Designing a minibinder against a Rokubacteria response regulatory domain

The chemical problem at this site was to cover a patch of leucine, valine and proline side chains while accommodating the charged glutamates beside them. The target was a response regulatory domain-containing protein from unclassified Candidatus Rokubacteria, and the binder was a helical minibinder of 68 residues. All complexes described here were modeled, and all outcomes were predicted from those models, not measured.

Target sequence: MRILVIDDHPEVALLMAEALESEGHEAVIAGSGEEGLQAIDQSPPDAVFLDVVMPGIDGIEVLRRIRAKRPHLPVILVSGTVSATQIATARELGVTDVLRKPAPLNHFAEALARVRPA

Starting binder: SPLSPEEIAVLRELARQYVEFVKEHDSLEEFERFLRRLAEKFPDYPAAVRRRSAYLTLQFAAHRRDRQ

Computed backbone of the complex, before any changes:
Amino acid sequence: MRILVIDDHPEVALLMAEALESEGHEAVIAGSGEEGLQAIDQSPPDAVFLDVVMPGIDGIEVLRRIRAKRPHLPVILVSGTVSATQIATARELGVTDVLRKPAPLNHFAEALARVRPA
Amino acid sequence: SPLSPEEIAVLRELARQYVEFVKEHDSLEEFERFLRRLAEKFPDYPAAVRRRSAYLTLQFAAHRRDRQ
Repeated sequence: MRILVIDDHPEVALLMAEALESEGHEAVIAGSGEEGLQAIDQSPPDAVFLDVVMPGIDGIEVLRRIRAKRPHLPVILVSGTVSATQIATARELGVTDVLRKPAPLNHFAEALARVRPA
Repeated sequence: SPLSPEEIAVLRELARQYVEFVKEHDSLEEFERFLRRLAEKFPDYPAAVRRRSAYLTLQFAAHRRDRQ
């Protein structure tokens, strides 16, 4: 699958990308929410891993903008800390799954296997 | 501050080596040796090694908890 990783910390994003590529996926990194939205518009990925806490537009706002145009694009939130309010908002926006950082590396590919459309 | 292309390449190579490491290893002693070898391998990039090692330490703790 072609996977977009949106995270402003390169050490986190690169590790996620390498873990996904070790499982046979193609991973592309966006270092901000704005860059991520531009990447989606230019070349829609098969799924998105999305950090919540970022400078500028945060991951909840990115999710909201994705859903306005792409209601079925799988989006997996990845965050170290996320409030119950943020989780509730993400679920209302149809987030596909939520993973906590740090997550075991096998959890990223396993999450993709669970979000595959029927 | 943005990382140089060289620092990004080091971060990527360290990520690749860690991905392979966790496939076969889950002990703290092996992980400590792994981090020492990474630092020795990239002596000219101490900031990149430090950023990677800090995150990998957290990541490895999650790896070990999941296996328990």

Binder helices 1 and 3 lay against a target helix, including residues P10 to A19, and a neighboring stretch from P102 to H107. Each trial changed the template, meaning the best design so far. Residues below belong to the binder unless marked as the target's.

The first trial combined R12K and D66L. R12, in helix 1, had touched target L14 and formed a salt bridge with target E18; D66, in helix 3, had touched target P104 and hydrogen-bonded to target H107. In predicted binding, the pair was a step backward. K12 retained only target L14 and L66 only target P104, so either lost polar interaction may have mattered.

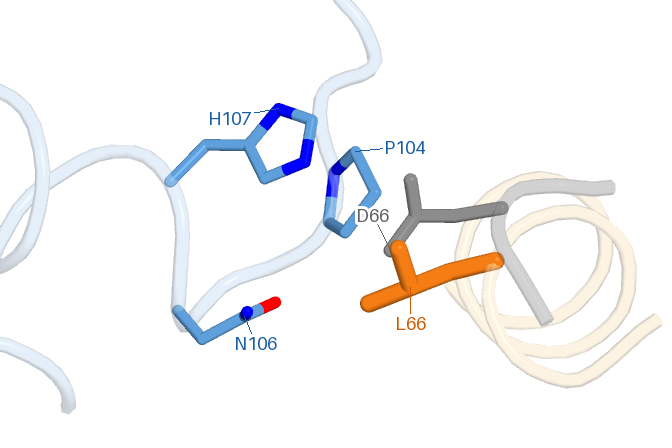
D66L near target P104, N106 and H107, with the old side chain gray, the new one orange and target residues blue. Only one of the repeated predictions is pictured each time, with dashes for its possible hydrogen bonds; only those that persist from model to model count as bonds in the text.

Next came L11M and D66S. L11, in helix 1, had rested against target E11 and L14, and D66 against target P104 and H107. These replacements left predicted binding about as it was, and the template stayed. M11 kept only target E11 and S66 only target P104, suggesting that the histidine hydrogen bond was dispensable.

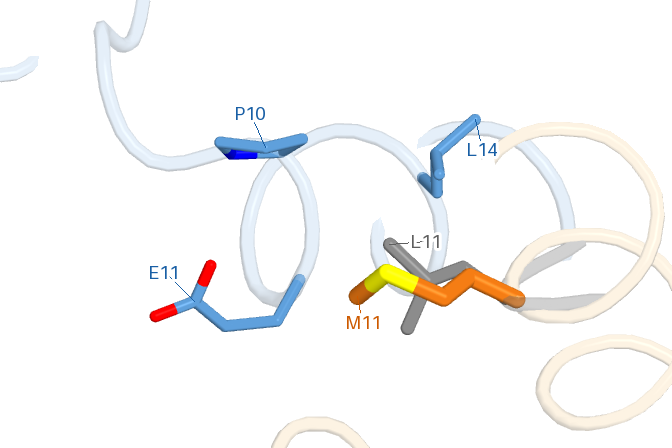
L11M beside target P10, E11 and L14.

L11Y and D66Q revisited the same positions and contacts. The variant's predicted affinity came out behind. Y11 preserved the leucine's partners, while Q66 touched target P104 and hydrogen-bonded to target N106 and H107. The contacts did not explain the decline.

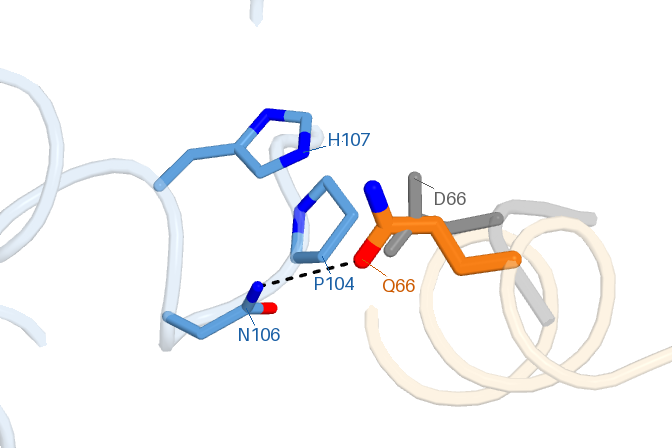
D66Q beside target P104, N106 and H107.

I8Y and R16K changed helix 1 residues that had only grazed target L14 and E18, respectively. They were expected to leave affinity essentially intact and were not retained. Y8 reached target P10 and L14, and K16 settled against target E18. Target L14 gained A15 as a partner but lost L11, so the changes may have balanced.

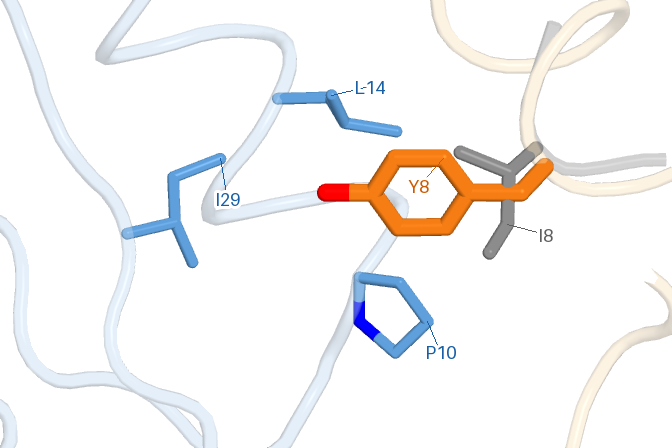
I8Y with target P10, L14 and I29.

The binder was then altered by Y18I and H63A. Y18, in helix 1, had covered target L15 and L105, while H63, in helix 3, had skimmed target P104. The predicted grip loosened greatly. A63 remained marginal, but I18 scarcely reached target L15 and missed target L105. Despite new polar contacts from K23, the shorter side chain probably left the leucines poorly covered.

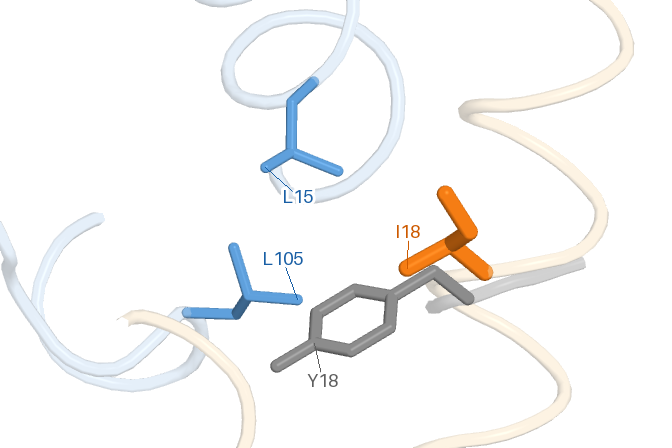
Y18I with target L15 and L105.

L3Y and Y55R replaced a loop residue touching target P10 and a helix 3 residue lying on target V12 and L15. In modeled binding, this was a setback. Y3 added a hydrogen bond to target E11, but R55 held only target V12. A flexible, charged side chain was probably a poor substitute for a ring over these nonpolar residues.

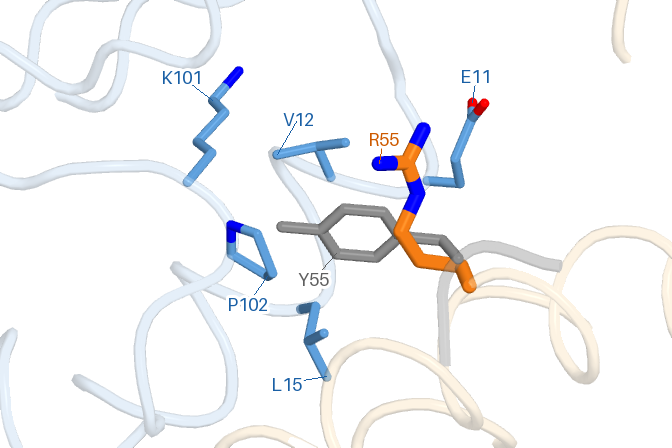
Y55R among target E11, V12, L15, K101 and P102.

R12Y and Y18K exchanged the salt bridge partner of target E18 and the ring covering target L15 and L105. Together they sharply weakened predicted binding. No reliable bound arrangement emerged, so new contacts could not be read. A lysine against the leucines was a plausible cause, though R12Y may have contributed.

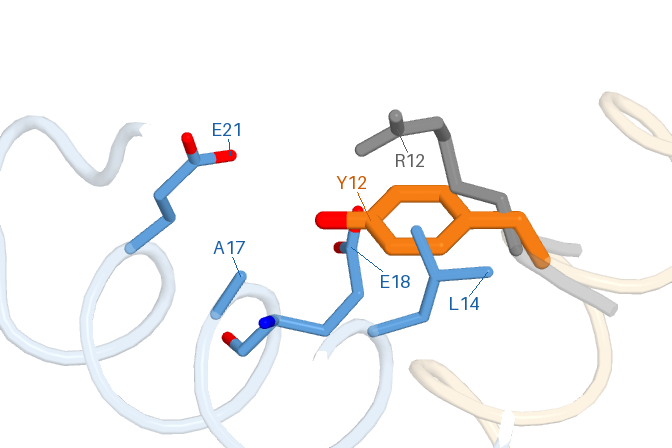
R12Y, overlaid on the earlier design's pose, with target L14, A17, E18 and E21.

Y18V came with A62Y, in helix 3, where alanine had fitted against target P102 and P104. Computed affinity came out far behind the template's. V18 lost target L105 and Y62 lost target P104. Valine was probably too short, and tyrosine may have been too bulky beside the prolines.

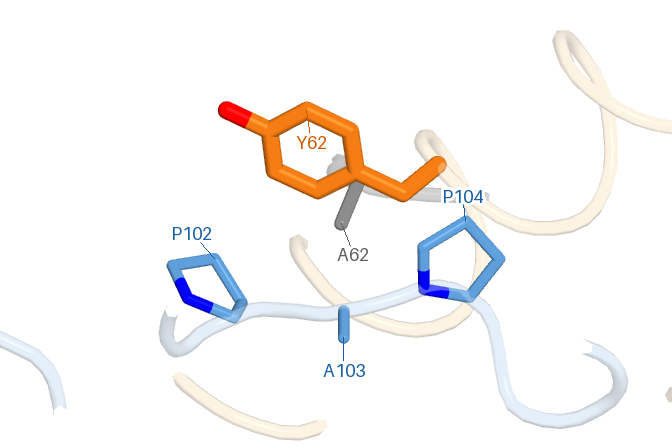
A62Y against target P102, A103 and P104.

Y55F and H63R changed the tyrosine on target V12 and L15 and the histidine just brushing target P104. The pair was expected to lower affinity greatly. F55 kept the same partners and R63 stayed peripheral, so the contacts left it unclear whether the missing hydroxyl or the added charge was responsible.

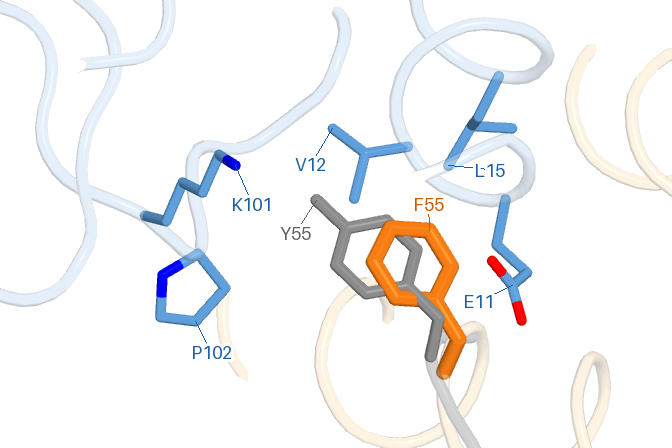
Y55F among target E11, V12, L15, K101 and P102.

Y18F and Y55V altered both tyrosines flanking target L15, which had also touched target L105 and V12, respectively. The modeled grip loosened. F18 maintained both leucine contacts, whereas V55 only grazed target E11, V12 and L15. Lost bulk at position 55 seemed the likelier cause.

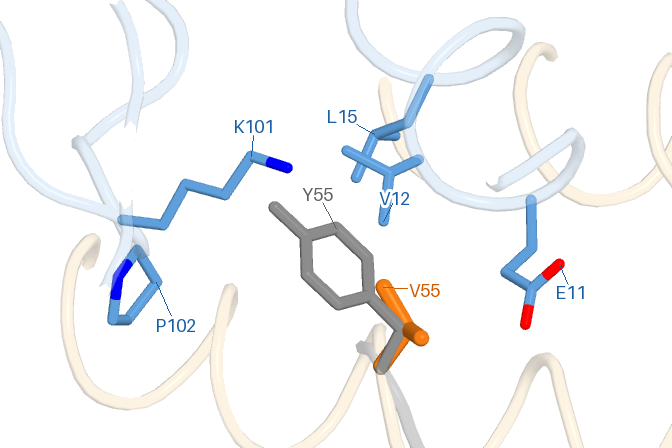
Y55V with target E11, V12, L15, K101 and P102.

I8V and Y55S shortened a residue skimming target L14 and the ring on target V12 and L15. For predicted binding, this was a step down. V8 stayed marginal, S55 barely reached target E11, and L11 lost target L14. Serine was presumably too small and polar to cover the patch.

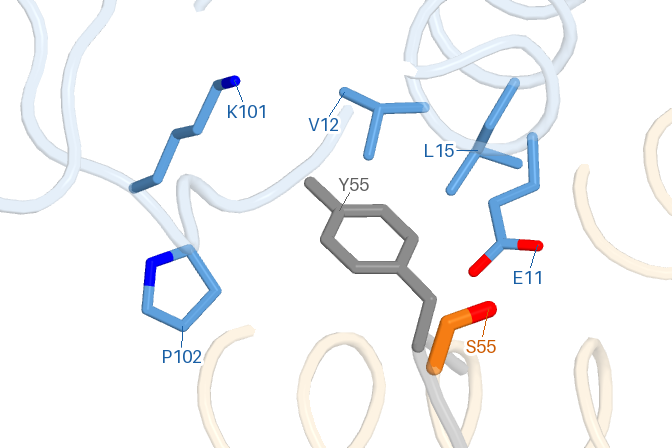
Y55S with target E11, V12, L15, K101 and P102.

A15I was paired with Y55K. A15, in helix 1, had nestled against target L15 and E18, and Y55 against target V12 and L15. The replacements severely weakened predicted binding. The model offered no dependable pose; isoleucine may have crowded the alanine's space while lysine removed aromatic cover.

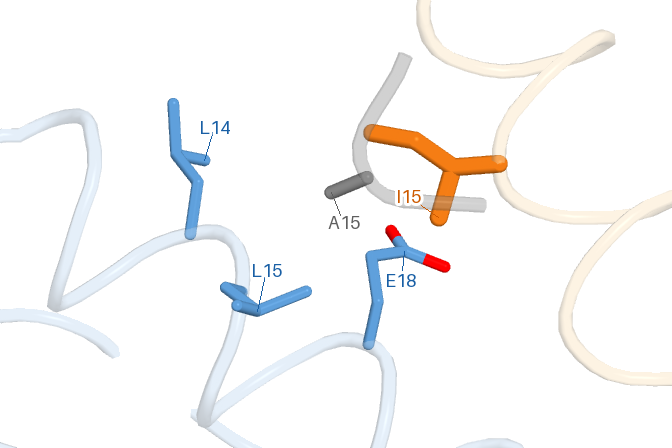
A15I, overlaid on the earlier design's pose, with target L14, L15 and E18.

R51M and R52Y replaced neighboring helix 3 arginines. R51 had formed a salt bridge with target E11, and R52 had lain against that glutamate and hydrogen-bonded to its backbone. Predicted affinity came out ahead, and this variant became the template. Both new side chains touched target E11, and Y52 preserved the backbone bond. Covering the glutamate's nonpolar stem may have been worth more than an exposed charge pair, though neither replacement was tested alone.

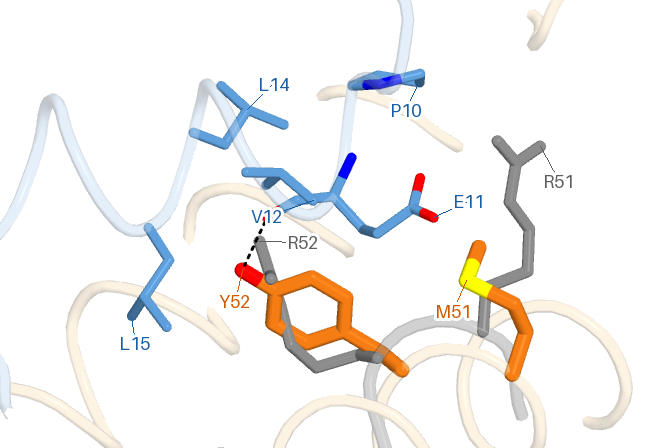
R51M and R52Y with target P10, E11, V12, L14 and L15.

R12Y and A15R followed. In the new template, R12 had touched only target L14, and A15 still sat against target L15 and E18. The pair was expected to lower affinity drastically. No trustworthy complex was obtained. Arginine could in principle have paired with the glutamate, but probably lacked room, and the effect of R12Y remained unresolved.

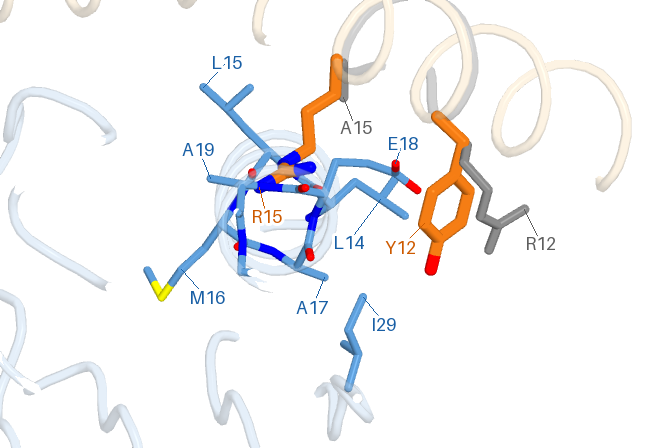
A15R and R12Y, overlaid on the earlier design's pose, with target L14 through L20 and I29.

A15L and Y55W enlarged the alanine against target L15 and E18 and the tyrosine now spanning target E11, V12 and L15. The predicted grip became much looser. The binder's placement was uncertain, consistent with extra bulk holding the helices off the target even when that bulk was hydrophobic.

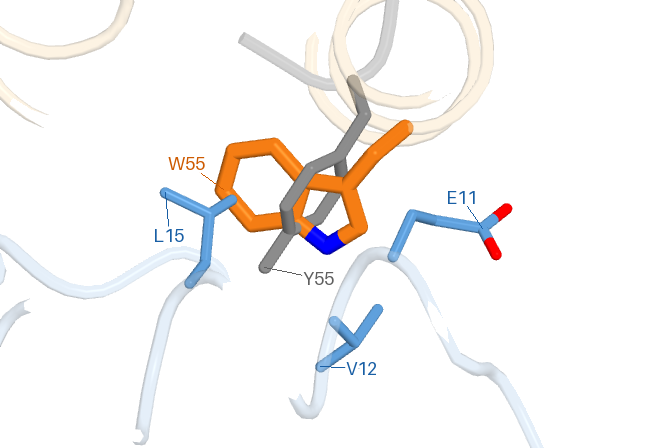
Y55W with target E11, V12 and L15.

K23R and Y52M changed a helix 1 lysine grazing target S22 and the tyrosine that had touched target E11 and bonded to its backbone. In predicted binding, this was an improvement, and both were carried into the template. R23 remained peripheral, while M52 touched target E11 without the hydrogen bond. L11 gained target P10, and V19 lost target L105. Flexible methionine may have allowed better seating, but the contacts did not settle the cause.

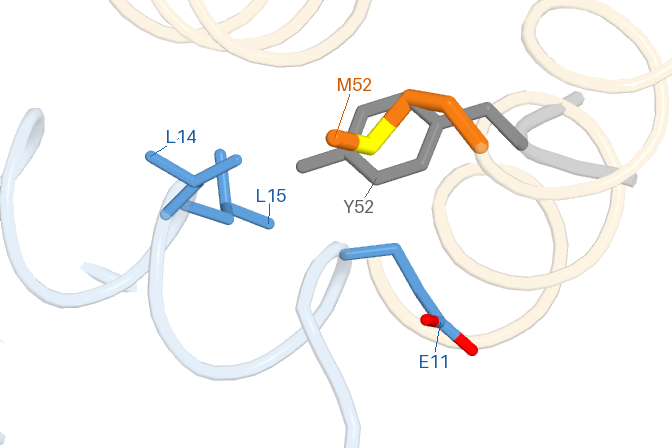
Y52M with target E11, L14 and L15.

A15Y and L56W put large rings in place of the alanine against target L15 and E18 and a helix 3 leucine also touching target L15. They greatly weakened predicted binding. No convincing pose was found, probably because the space around that target leucine could not accommodate the rings.

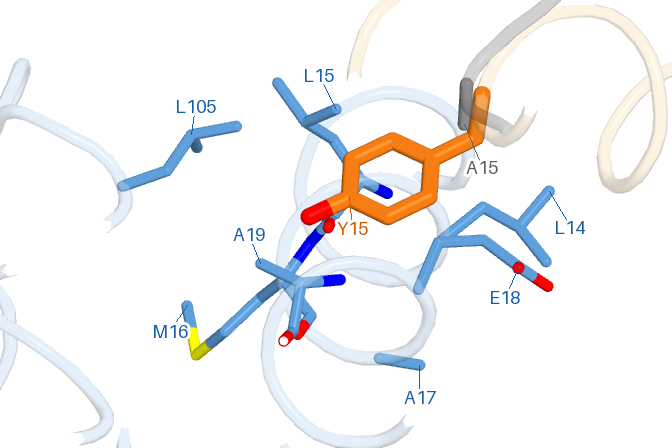
A15Y, overlaid on the earlier design's pose, with target L14 through A19 and L105.

The best design carried K23R, R51M and R52M, the last reached by way of tyrosine. It was predicted to bind far better than the starting binder, with a confidently modeled interface.

Final binder: SPLSPEEIAVLRELARQYVEFVREHDSLEEFERFLRRLAEKFPDYPAAVRMMSAYLTLQFAAHRRDRQ

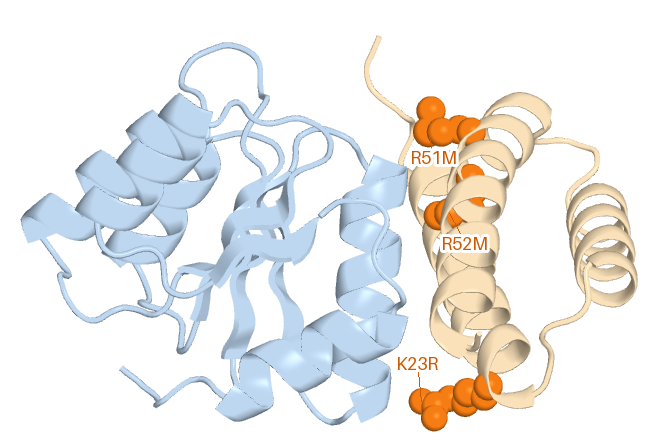
The final complex, with the target pale blue, the binder pale orange and side chains differing from the start shown as orange spheres.

Overall, the predictions favored a close, largely nonpolar fit around target L15, supplied by A15, Y18, Y55, L56 and Q59. They favored a small residue at position 15, since every enlargement accompanied an unreliable pose, and tyrosines at 18 and 55, covering target L105 and V12. Every variant that replaced either tyrosine fared worse, although each also carried a second replacement. Beside target E11, uncharged side chains at 51 and 52 were preferred to the arginine pair, with methionines in the best design.

Toward the other end of the site, the favored design kept Q59 bonded to the backbone of target A103, a small A62 against target P102 and P104, and D66 bonded to target H107, though serine appeared tolerable there. The predictions argued against added bulk around target L15, short or charged substitutes for the tyrosines, and relying on extra hydrogen bonds at the rim to improve a design.